Client: The target is a nuclear transport factor 2 family protein from an unclassified Streptomyces: MHRDRRAALDTVADAFGRAWTDGAWDAYFALYADDFVFEFPSPPLTGRWTGREAVEHRDRWRAMFEAGRLTTTGEDLRLYDGSWVVTCNHGEGVLRGKPYKGLLTSVFHRIDERGRIVEYREFLGGLTKPV

The starting nanobody, numbered sequentially, is: QVQLVESGGGLVQAGGSLRLSCAASGIIFSDFLMAWYRQDPGKQRALVARIYNARSIRYDDSVKGRFTISRDNAKNTVHLQMNSLKPEDTAVYYCNAWDVWDFEDYWGQGTQVTVSS

Consultant: All structures and binding effects here are computed estimates that only experiments could confirm.

Client: How does D31N compare with the starting design, our initial template?

Consultant: It probably underperforms. Binder Asp31, in CDR1, forms a salt bridge with target Arg69, whereas Asn31 makes no lasting contact. The shape is similar, so the missing charge is the likely cause.

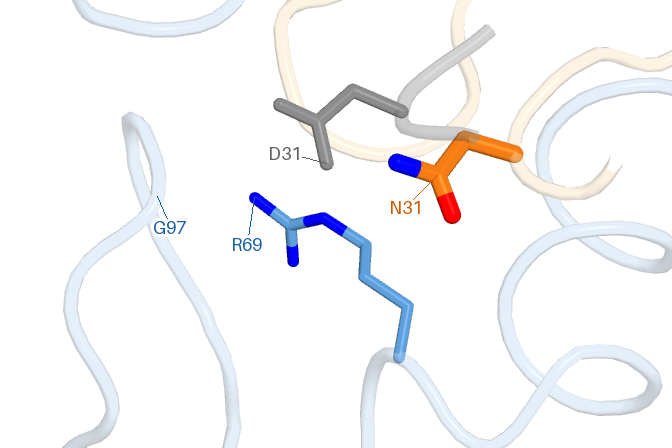
D31N near target Arg69 and Gly97, with the old side chain gray, the new one orange and target residues blue. Only one of the repeated predictions is pictured each time, with dashes for its possible hydrogen bonds; only those that persist from model to model count as bonds in the text.

Client: Tell me whether D31G with R58W affects binding.

Consultant: It seems to: predicted binding weakens sharply. Glycine cannot pair with target Arg69, and tryptophan cannot keep the salt bridge from binder Arg58, in CDR2, to target Asp59. The mutant has no reliable pose, and either loss could be responsible.

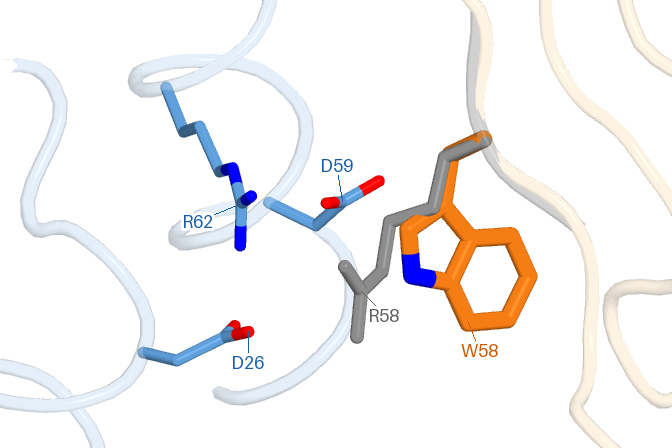
R58W, laid onto the template's pose, near target Asp26, Asp59 and Arg62.

Client: Is D31W bad news for binding?

Consultant: Yes, very bad news in the prediction. A bulky, neutral ring replaces the acid facing target Arg69, and no convincing complex emerges. Together with D31N, this suggests that the position needs negative charge.

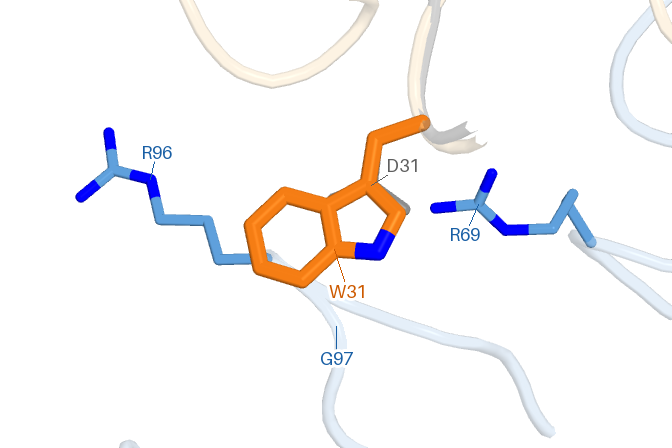
D31W, laid onto the template's pose, near target Arg69, Arg96 and Gly97.

Client: Does the N53S, F103G mutant bind less or more avidly than the template?

Consultant: Far less avidly, by prediction, with no dependable pose. Binder Asn53, in CDR2, hydrogen-bonds to the backbone of target Ala67, while Phe103, in CDR3, nestles among target Phe40, Leu45, Thr46, Trp49 and Trp61. Glycine would leave that largely hydrophobic pocket empty, though the shorter serine may also contribute.

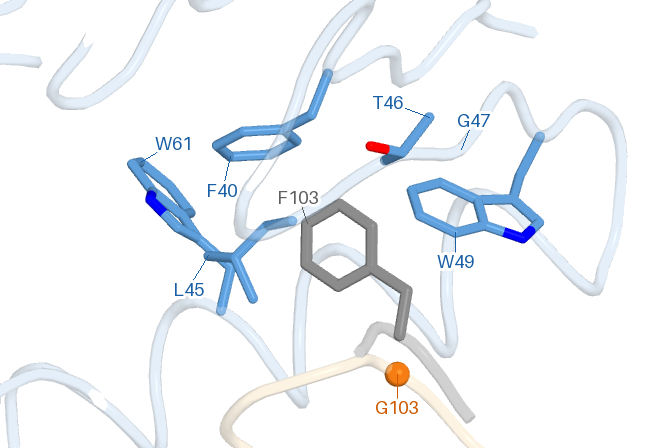
F103G near target Phe40, Leu45, Trp49 and Trp61.

Client: Say whether W98A hurts or helps.

Consultant: It is predicted to hurt badly. Binder Trp98, in CDR3, lies against Arg60 and Met64 on a target helix. Alanine's methyl group presumably cannot cover that surface, and the binder's placement becomes uncertain.

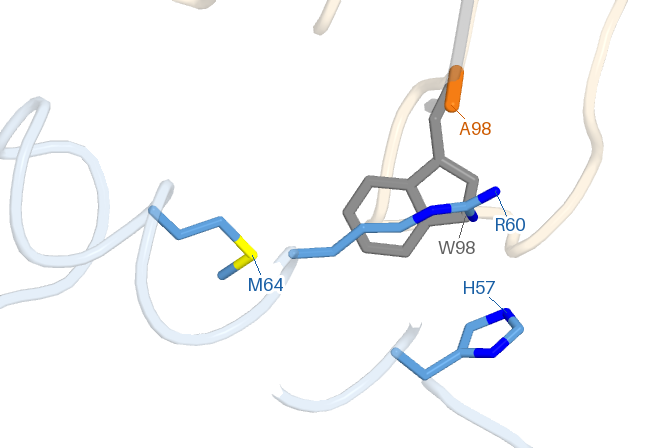
W98A near target His57, Arg60 and Met64.

Client: Evaluate R55Y with W101F against the template.

Consultant: It probably falls short, and its pose is uncertain. Binder Arg55, in CDR2, only grazes the target. Trp101, in CDR3, contacts target Leu45, Leu70, Val94, Leu95 and Arg96, and hydrogen-bonds to the Val94 backbone. Phenylalanine is smaller and lacks the ring NH, a plausible cost, but the two mutations cannot be separated.

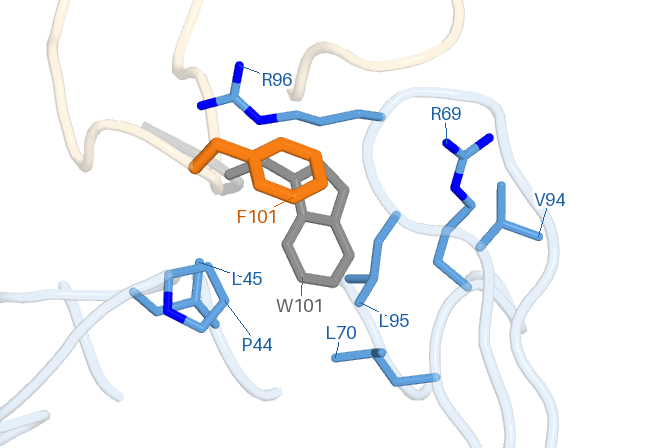
W101F near target Leu45, Leu70, Val94, Leu95 and Arg96.

Client: Do R58Y and F103D together affect binding?

Consultant: They seem to: modelled binding is much weaker, with no trustworthy pose. Tyrosine gives up the charge pairing with target Asp59, and aspartate would put a charge in the hydrophobic pocket that binder Phe103 fills. Both could be costly.

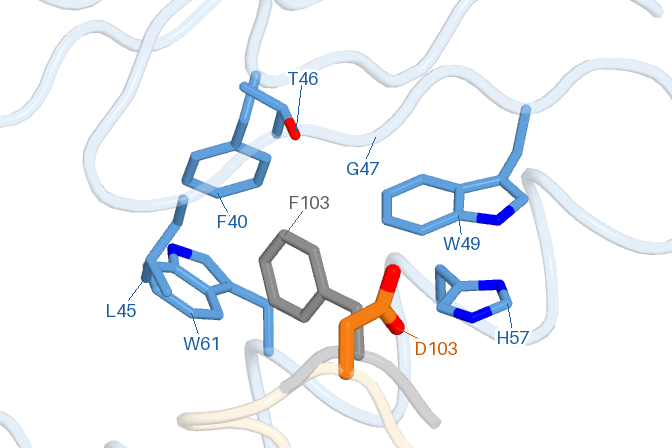
F103D, laid onto the template's pose, near target Phe40, Leu45, Trp49 and Trp61.

Client: Would R50S with R58K be bad news?

Consultant: Yes, a large loss is predicted. Binder Arg50, in CDR2, forms salt bridges with target Asp59 and Glu66, which serine cannot do. Lysine keeps the charge at binder position 58, yet the pair yields no credible pose.

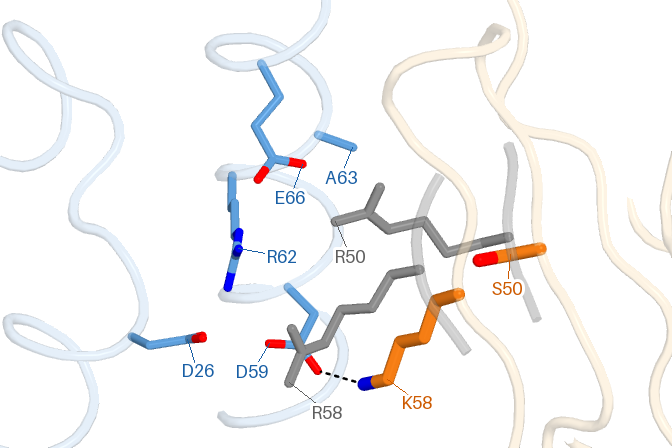
R50S and R58K near target Asp59, Arg62, Ala63 and Glu66.

Client: Does the L33A, D105N mutant bind less or more avidly?

Consultant: Much less avidly, the prediction says. Binder Leu33, in CDR1, rests on target Arg60 and Ala63, and Asp105, in CDR3, forms a salt bridge with that same arginine. Trimming one and neutralizing the other may strip Arg60 of two partners, though no firm pose is available to show it.

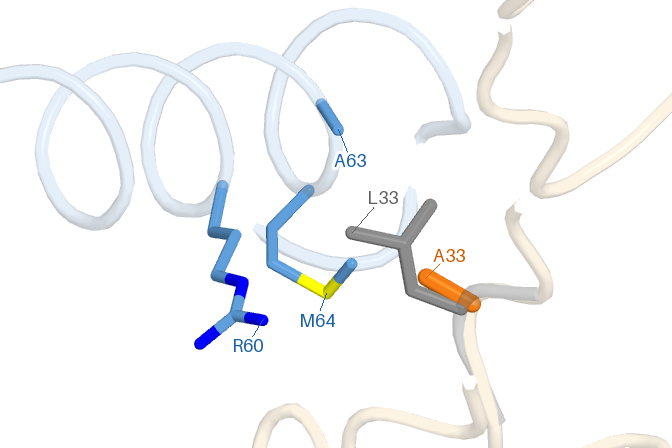
L33A, laid onto the template's pose, near target Arg60, Ala63 and Met64.

Client: Does D102N hurt or help?

Consultant: It is predicted to help, and this mutant becomes the template. Binder Asp102, in CDR3, only brushes target Arg96, and Asn102 only brushes target Leu45. Such slight contacts don't explain the gain.

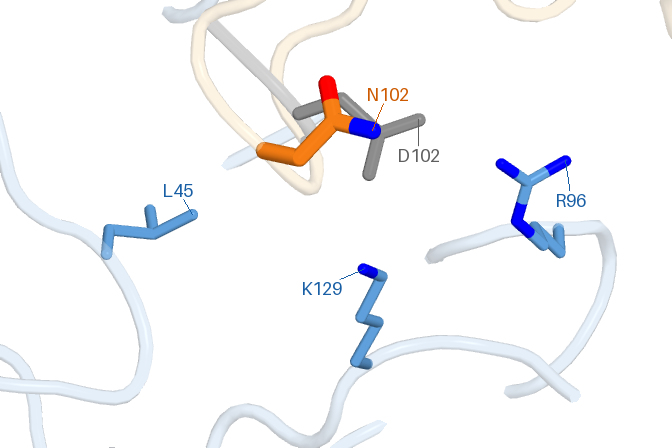
D102N near target Leu45, Arg96 and Lys129.

Client: How does R50A compare with this template?

Consultant: It probably does far worse. Ala50 loses the salt bridges to target Asp59 and Glu66 and has no stable contact. The binder shifts, and although its Tyr52 and Asn53 now reach target Glu66, its Asp31 parts from target Arg69. This single mutation suggests that Arg50 holds the nanobody in register.

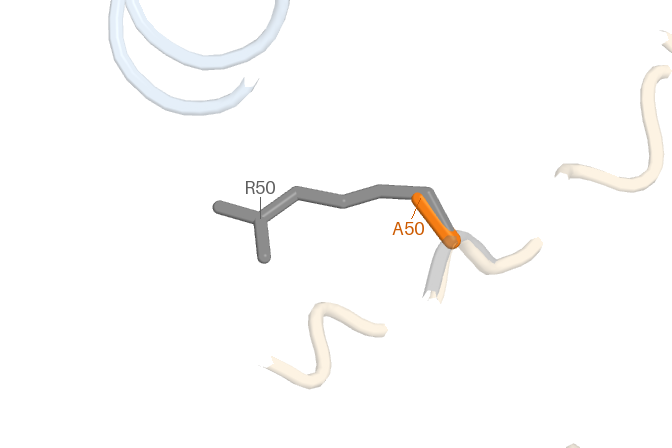
R50A, with the old binder laid onto the new pose and no target residue near enough to draw.

Client: Tell me whether S30T with W98F affects binding.

Consultant: It seems to: predicted binding improves, so both mutations join D102N in the template. Binder Ser30, in CDR1, hardly reaches target Arg69, whereas Thr30 hydrogen-bonds to it through its backbone. Phe98 lies against target His57 and Arg60, as Trp98 does in the D102N mutant. Elsewhere, binder Asp99 gains a salt bridge with target Arg96, and binder Ser56 a hydrogen bond to target Glu66. Neither mutation can take sole credit.

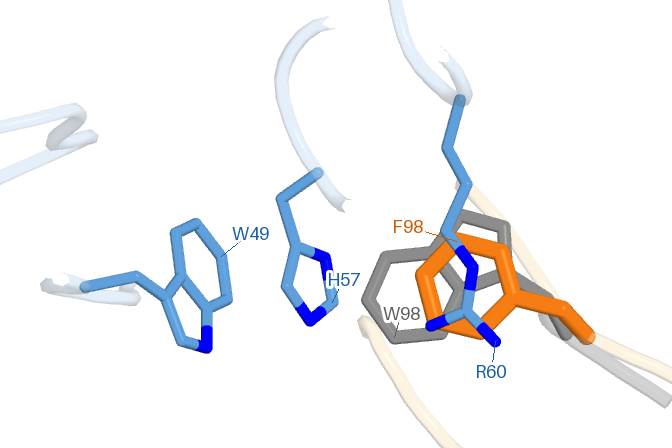
W98F near target Trp49, His57 and Arg60.

Client: Is N53L with F103W bad news?

Consultant: Yes, predicted binding drops steeply. Binder Leu53 touches target Ala67 and Arg69 but cannot make asparagine's hydrogen bond to the Ala67 backbone. Binder Trp103 stays in the pocket, trading target Thr46 and Gly47 for Trp61, and binder Thr30 loses its bond to target Arg69. The missing polar group, the larger ring or both may be responsible.

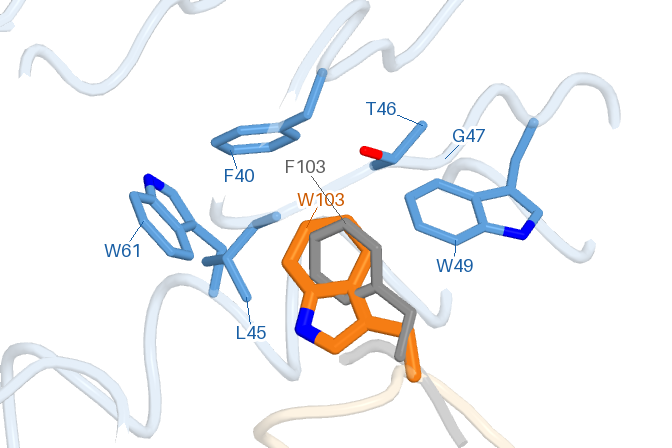
F103W near target Phe40, Leu45, Thr46, Gly47, Trp49 and Trp61.

Client: Does the F103L mutant bind less or more avidly?

Consultant: Less avidly, as modelled. Leucine keeps contact with target Leu45, Thr46 and Trp49 but loses Phe40 and Gly47. Hydrophobicity alone seems insufficient, and phenylalanine's flat ring probably fills the pocket better.

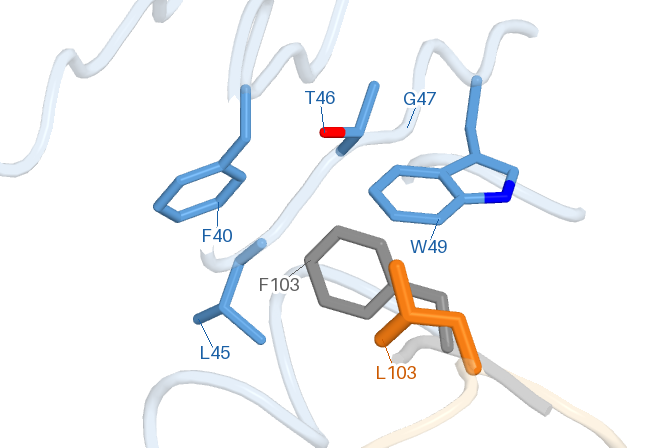
F103L near target Phe40, Leu45, Thr46, Gly47 and Trp49.

Client: Say whether V100S hurts or helps.

Consultant: Neither: predicted binding is about the same, so the template keeps valine. Binder Val100, in CDR3, touches target Trp61 and Met64, while serine retains only Met64. The Trp61 contact apparently adds little here.

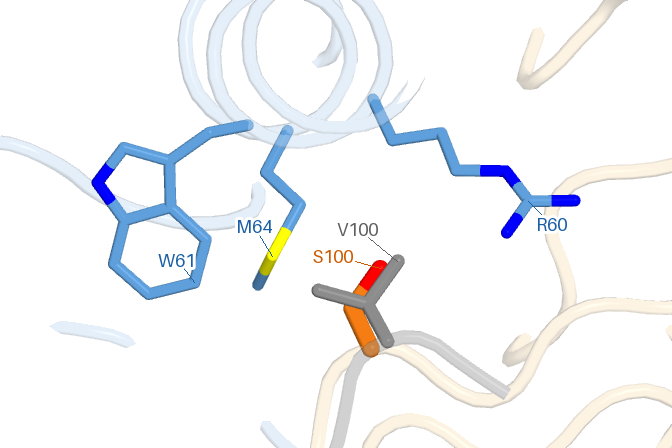
V100S near target Arg60, Trp61 and Met64.

Client: Evaluate F98L against the template.

Consultant: It probably underperforms by a wide margin, and no reliable pose is found. Binder Phe98 sits against target His57 and Arg60, whose flat side chains suit an aromatic partner. Tryptophan and phenylalanine both support the modelled complex while alanine and leucine do not, so the ring appears to matter.

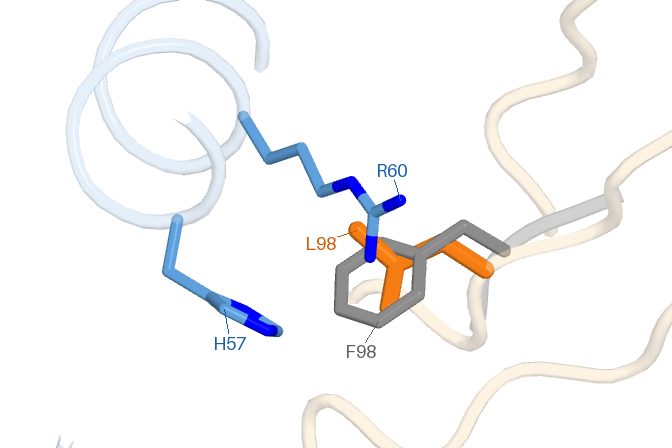
F98L near target His57 and Arg60.

Client: Do R50T and D105S together affect binding?

Consultant: They seem to: computed binding weakens greatly, and the pose is unresolved. These neutral side chains cannot form binder Arg50's salt bridges to target Asp59 and Glu66, or binder Asp105's to target Arg60. Given R50A, losing the arginine might be enough, so the share due to Asp105 remains unknown.

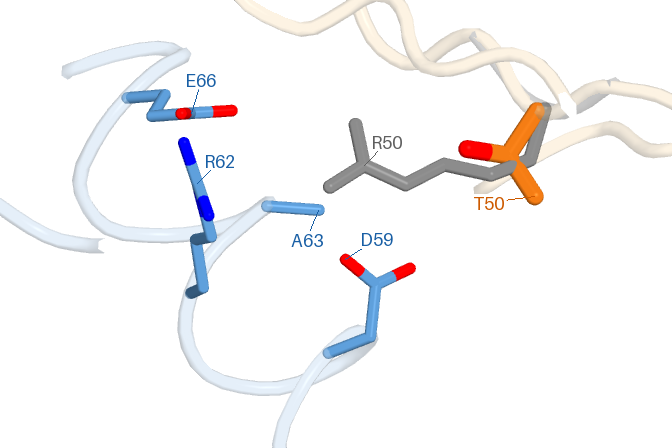
R50T, laid onto the template's pose, near target Asp59, Arg62, Ala63 and Glu66.

Client: Which design is best overall?

Consultant: The one carrying S30T, W98F and D102N. It is predicted to bind far better than the start, with moderate confidence in its interface: QVQLVESGGGLVQAGGSLRLSCAASGIIFTDFLMAWYRQDPGKQRALVARIYNARSIRYDDSVKGRFTISRDNAKNTVHLQMNSLKPEDTAVYYCNAFDVWNFEDYWGQGTQVTVSS

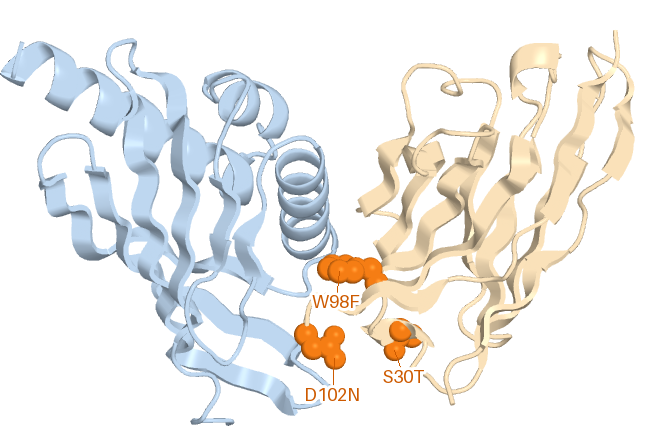
The final complex, with the target pale blue, the binder pale orange and side chains that differ from the start as orange spheres.

Client: What does this target want from a binder?

Consultant: The predictions favor matched charges alongside well-fitted aromatic rings. Single mutations support four binder positions most clearly: Arg50 to pair with target Asp59 and Glu66, Asp31 to pair with target Arg69, an aromatic at 98 against target His57 and Arg60, and Phe103 in the pocket lined by target Phe40, Leu45 and Trp49.

They also favor Asn102, for unclear reasons, and Thr30 together with Phe98, while binder position 100 tolerates serine. The binder's Leu33, Asn53, Arg58, Trp101 and Asp105 all contact the target and look worth keeping, though each is changed only in pairs. The predictions argue against removing the charge at binder positions 31 or 50, or replacing the rings at 98 or 103 with smaller, non-aromatic side chains, even hydrophobic ones.